Client: The target is a family IA, variant 3 HAD hydrolase from Enterocloster: MMRRKSDGPVRALLLDFDGVICQTETYKLDRMMEYFGELGLRAGPREIYRLAGGVIGEKEAILDQIFGGQERYRKVREQALGFRPPMPAYGDVMTPGIAGTLEAVKGRGLQIAVASNSGRERLRRALSECGILRYFDCIAPAFDLGRRKPDPCVYRYAMEQLGAAPGECLVVEDSAIGIQAGKAAGAMVIALKDRDGAIDQRMADVIITQIGEILDYLS

My starting minibinder has 63 residues: MEDFDEYVRNLDPEELEIYEELEASFKKYKKEFDGDDDDDFFEDFFIVFVFIVIYDMRRERKR

Where do they meet?

Consultant: The binder's third helix lays hydrophobic side chains along target Met32, Tyr35, Phe36 and Phe67. Its second helix follows the target from Leu81 to Met87, and its first touches target Ile56. All structures and outcomes here are computational estimates, with none measured.

Client: What does Phe51Val do in the binder?

Consultant: Predicted binding holds level. This third-helix ring rests against target Ile56 and Lys59, while valine reaches only Lys59, suggesting the ring is dispensable. The starting design remains our baseline.

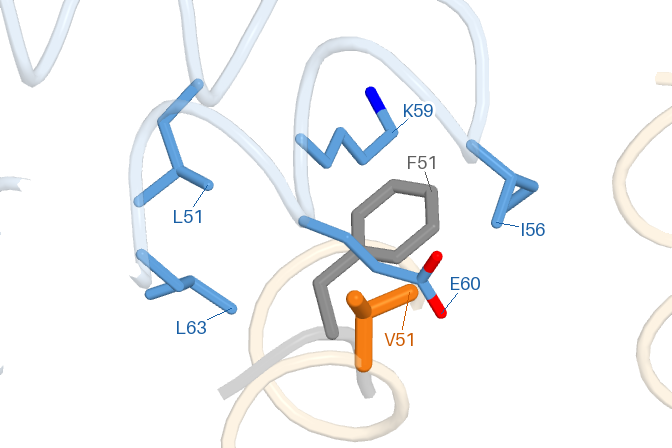
Phe51Val, with the old side chain gray, the new one orange, and target residues including Ile56 and Lys59 blue. Only one of the repeated predictions is pictured each time, with dashes for its possible hydrogen bonds; the text counts only contacts that most of the models share.

Client: And Asp56Thr?

Consultant: That is a predicted gain, and becomes the baseline. Aspartate on the third helix touches only target Val76; threonine adds Phe67 and Tyr73. An uncharged side chain with a methyl group probably suits this hydrophobic patch better. Nearby, binder Val53 and Met57 gain target Tyr73, and binder Arg59 trades target Phe67 for a salt bridge to Asp64.

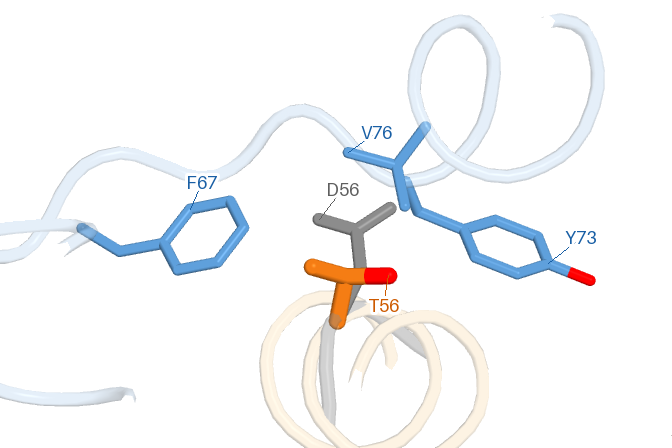
Asp56Thr with target Phe67, Tyr73 and Val76.

Client: With Thr56 in place, what about Phe51Tyr?

Consultant: It is an equivalent predicted binder, so Phe51 stays. Both rings meet target Ile56 and Lys59, and the added hydroxyl finds no steady hydrogen bond there.

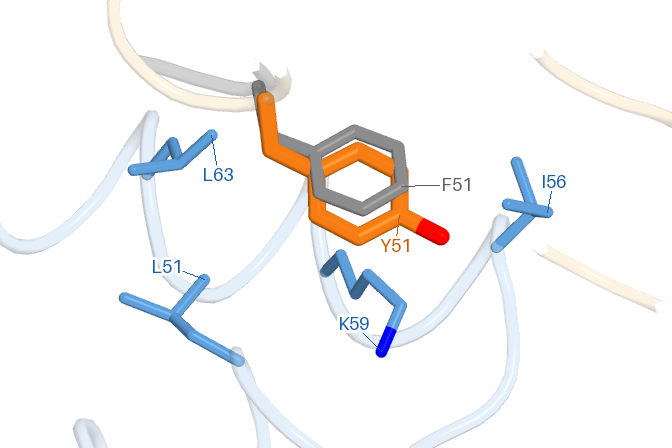
Phe51Tyr with target Leu51, Ile56, Lys59 and Leu63.

Client: How does Asp37His fare?

Consultant: The prediction hardly moves, and the baseline stands. Neither side chain at this binder loop position keeps steady contact with the target.

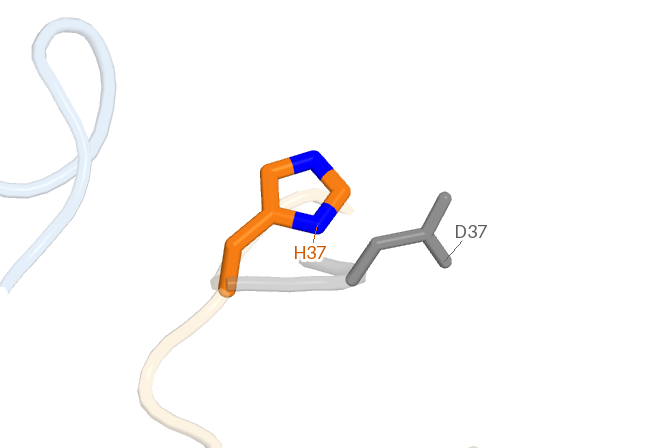
Asp37His, with the old binder overlaid on the new pose and no target residue close enough to draw.

Client: What about Asp3Glu?

Consultant: No predicted change, so it is not kept. Aspartate on the first helix touches target Ile56. The longer glutamate also reaches target Val55 and hydrogen-bonds to the Ile56 backbone, but extra contacts need not bring a benefit.

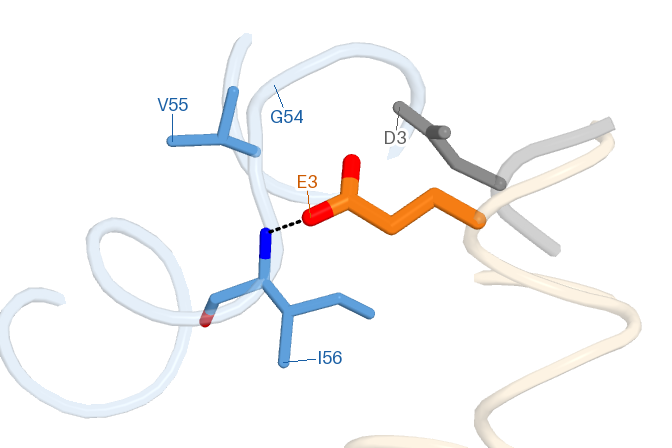
Asp3Glu with target Gly54, Val55 and Ile56.

Client: And Phe45Met?

Consultant: This design is predicted to bind about as well, and Phe45 stays. Methionine keeps the third helix against target Lys28, Met32 and Phe83 while losing Arg31 and Pro85. A flexible hydrophobic chain apparently covers enough of the ring's role.

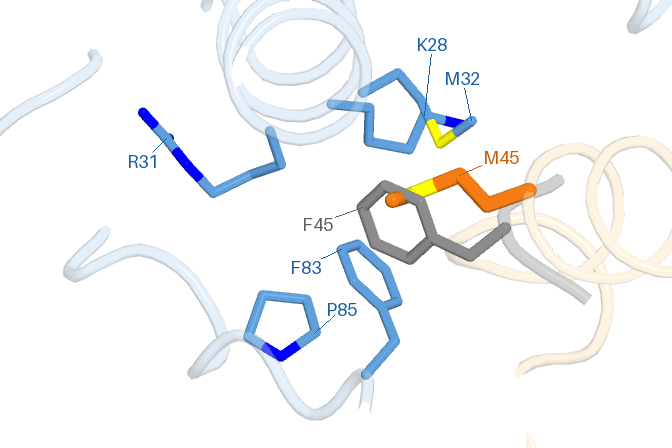
Phe45Met with target Lys28, Arg31, Met32, Phe83 and Pro85.

Client: What happens with Ile52Leu?

Consultant: It is a predicted tie, leaving the baseline alone. Isoleucine on the third helix sits against target Phe36 and Phe67. Leucine, equal in size but differently branched, adds Tyr35 and Leu63 without evident advantage.

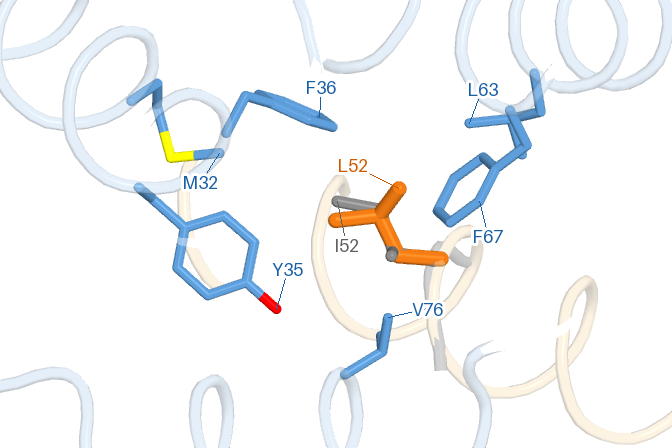
Ile52Leu among target residues including Tyr35, Phe36, Leu63 and Phe67.

Client: And Asp37Met?

Consultant: Predicted binding is unchanged, so Asp37 remains. The loop aspartate has no steady partner, and methionine only grazes target Arg122, probably burying little of its hydrophobic surface.

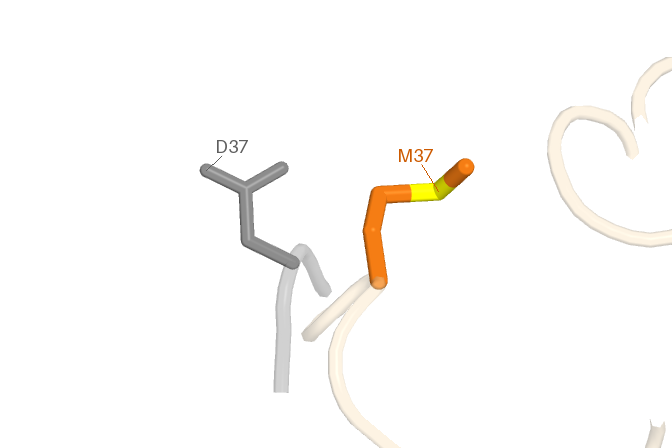
Asp37Met, with no target residue near enough to draw.

Client: What does Phe51Val do on the Thr56 baseline?

Consultant: Again it is neutral in the prediction and is not kept. Valine gives up target Ile56 and retains Lys59, as before, while binder Asp3 gains a hydrogen bond to the target's Ile56 backbone.

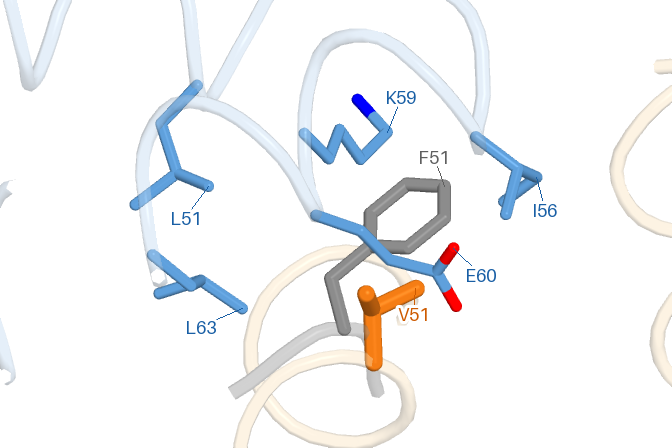
Phe51Val with target residues including Ile56, Lys59 and Glu60.

Client: How about Phe33Gln?

Consultant: This swap is predicted to stabilize the complex, and it joins Thr56 in the baseline. On the second helix, glutamine preserves the ring's contacts with target Pro86 and Met87 and adds a hydrogen bond to the Met87 backbone. Loops often leave backbone groups available, so an amide that both packs and bonds plausibly explains the gain. Binder Phe26 also picks up target Phe83, while binder Val48 loses target Met32.

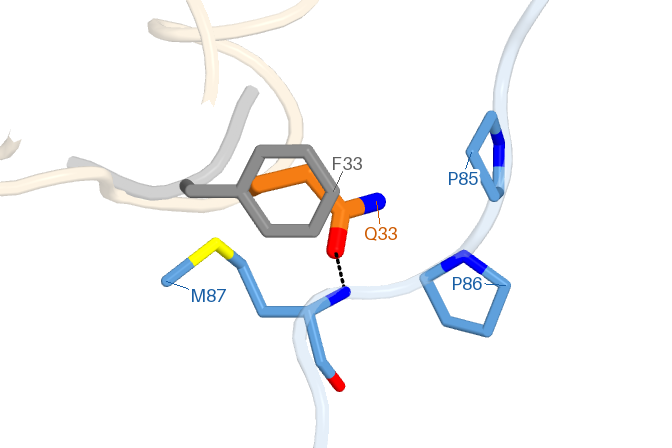
Phe33Gln with target Pro85, Pro86 and Met87.

Client: And Phe51Tyr on top of those two?

Consultant: Neither a predicted gain nor a loss, so the baseline holds. Tyrosine again simply reproduces phenylalanine's contacts with target Ile56 and Lys59.

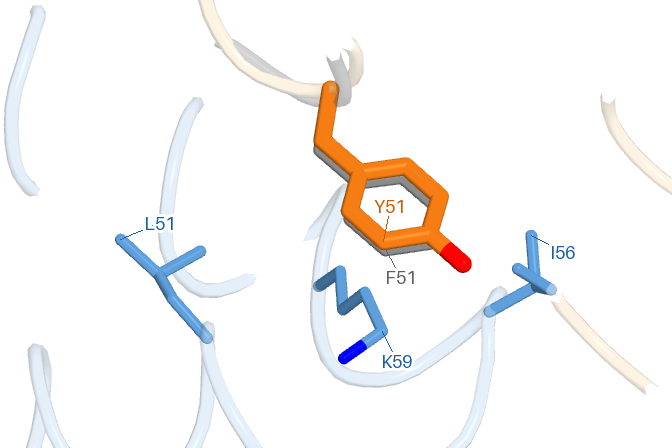
Phe51Tyr with target Leu51, Ile56 and Lys59.

Client: What does Phe49Ala do?

Consultant: It gives a poorer predicted binder and is dropped. The third-helix ring nestles among target Met32, Tyr35, Ala80 and Phe83, whereas alanine just brushes Ala80. That probably leaves a hydrophobic hollow unfilled. Binder Phe26 loses target Phe83 too.

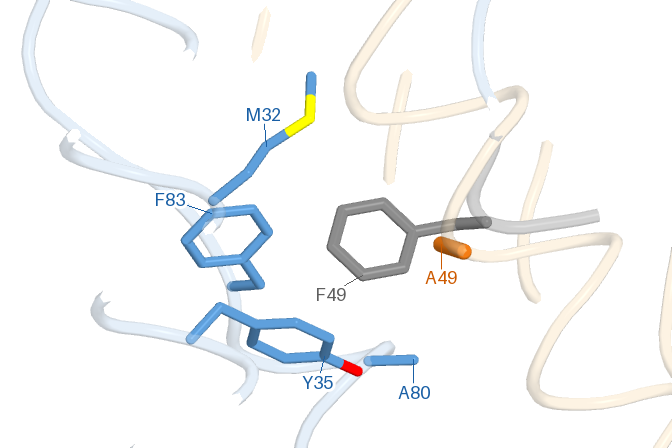
Phe49Ala with target Met32, Tyr35, Ala80 and Phe83.

Client: And Glu21Leu?

Consultant: The design is predicted to bind much the same, and Glu21 stays. This second-helix glutamate forms a salt bridge with target Arg77 and leans on Leu81. Leucine loses the bridge and only skims Leu81. Either the bridge matters little, or changes such as a new hydrogen bond from binder Thr56 to target Arg77 compensate.

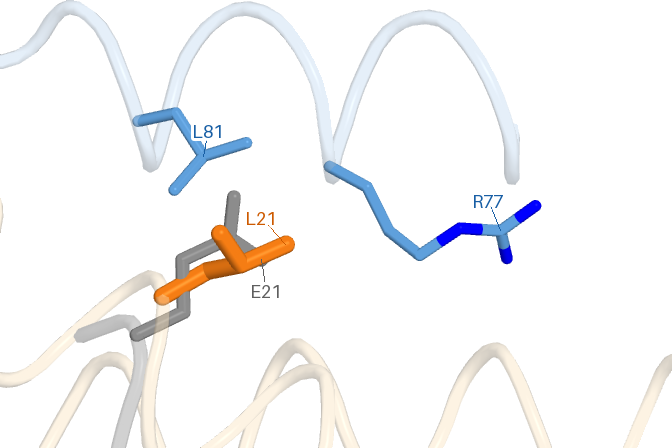
Glu21Leu with target Arg77 and Leu81.

Client: What about Ile52Tyr?

Consultant: That is predicted to destabilize the complex, so Ile52 remains. Tyrosine keeps target Phe36, loses Phe67, and reaches Leu39, Leu41, Leu63 and Val76. Since leucine is tolerated, the likely trouble is fitting a bulkier ring and its polar hydroxyl into a hydrophobic pocket.

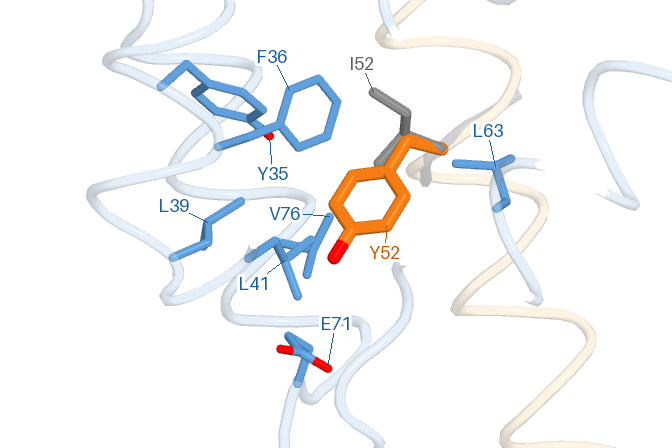
Ile52Tyr among target residues including Phe36, Leu39, Leu41, Leu63 and Val76.

Client: How does Ser25Gln fare?

Consultant: It is a predicted loss and is set aside. Serine on the second helix hydrogen-bonds to target Arg84 and the Leu81 backbone. Glutamine keeps the Arg84 bond but merely rests against Leu81, perhaps because it is too long to align with that backbone.

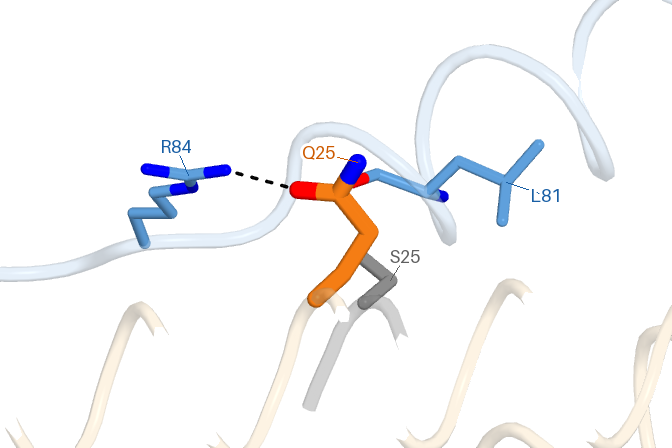
Ser25Gln with target Leu81 and Arg84.

Client: And Met1Trp?

Consultant: Predicted binding stays level, and the baseline is unchanged. Methionine at the binder's tip has no steady contact, and tryptophan only glances off target Ala52, Gly53 and Lys59, apparently finding no pocket.

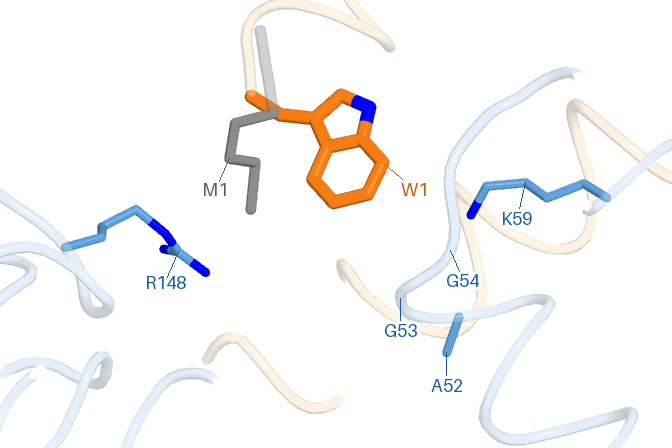
Met1Trp with target residues including Ala52, Gly53 and Lys59.

Client: Which design comes out best overall?

Consultant: Asp56Thr+Phe33Gln, which is predicted to bind far better than the start, with a confidently modelled interface: MEDFDEYVRNLDPEELEIYEELEASFKKYKKEQDGDDDDDFFEDFFIVFVFIVIYTMRRERKR

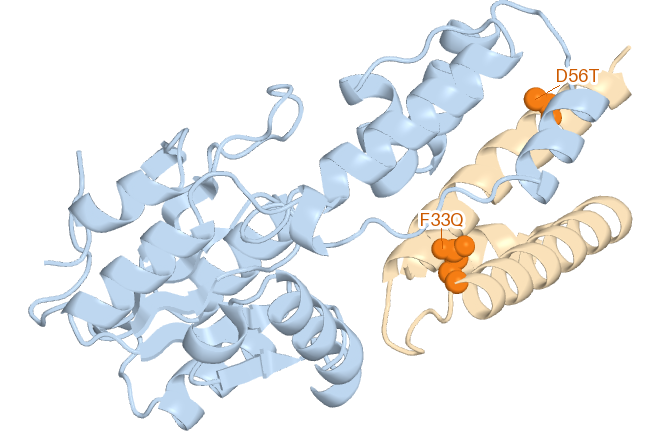
The final complex, with the target pale blue, the binder pale orange, and the Asp56Thr+Phe33Gln side chains as orange spheres.

Client: So what does this target want from a binder?

Consultant: The predictions favor a hydrophobic face on the third helix. That means a large side chain like Phe49 against target Tyr35 and Phe83, isoleucine or leucine at 52 beside target Phe36, and threonine over aspartate at 56, by target Phe67 and Tyr73. Binder position 45 accepts phenylalanine or methionine.

On the second helix, they favor polar side chains sized to bond with the target's backbone: short Ser25 for target Leu81, longer Gln33 for target Met87. Binder Phe41 and Tyr55 also pack broadly, and binder Asp40 and Asp44 pair with target Arg148 and Lys28, though no swap tests them.

Binder positions 1, 3, 21, 37 and 51 appear indifferent to the swaps tried. The changes to avoid are shrinking 49 to alanine, putting tyrosine at 52 and lengthening 25 to glutamine.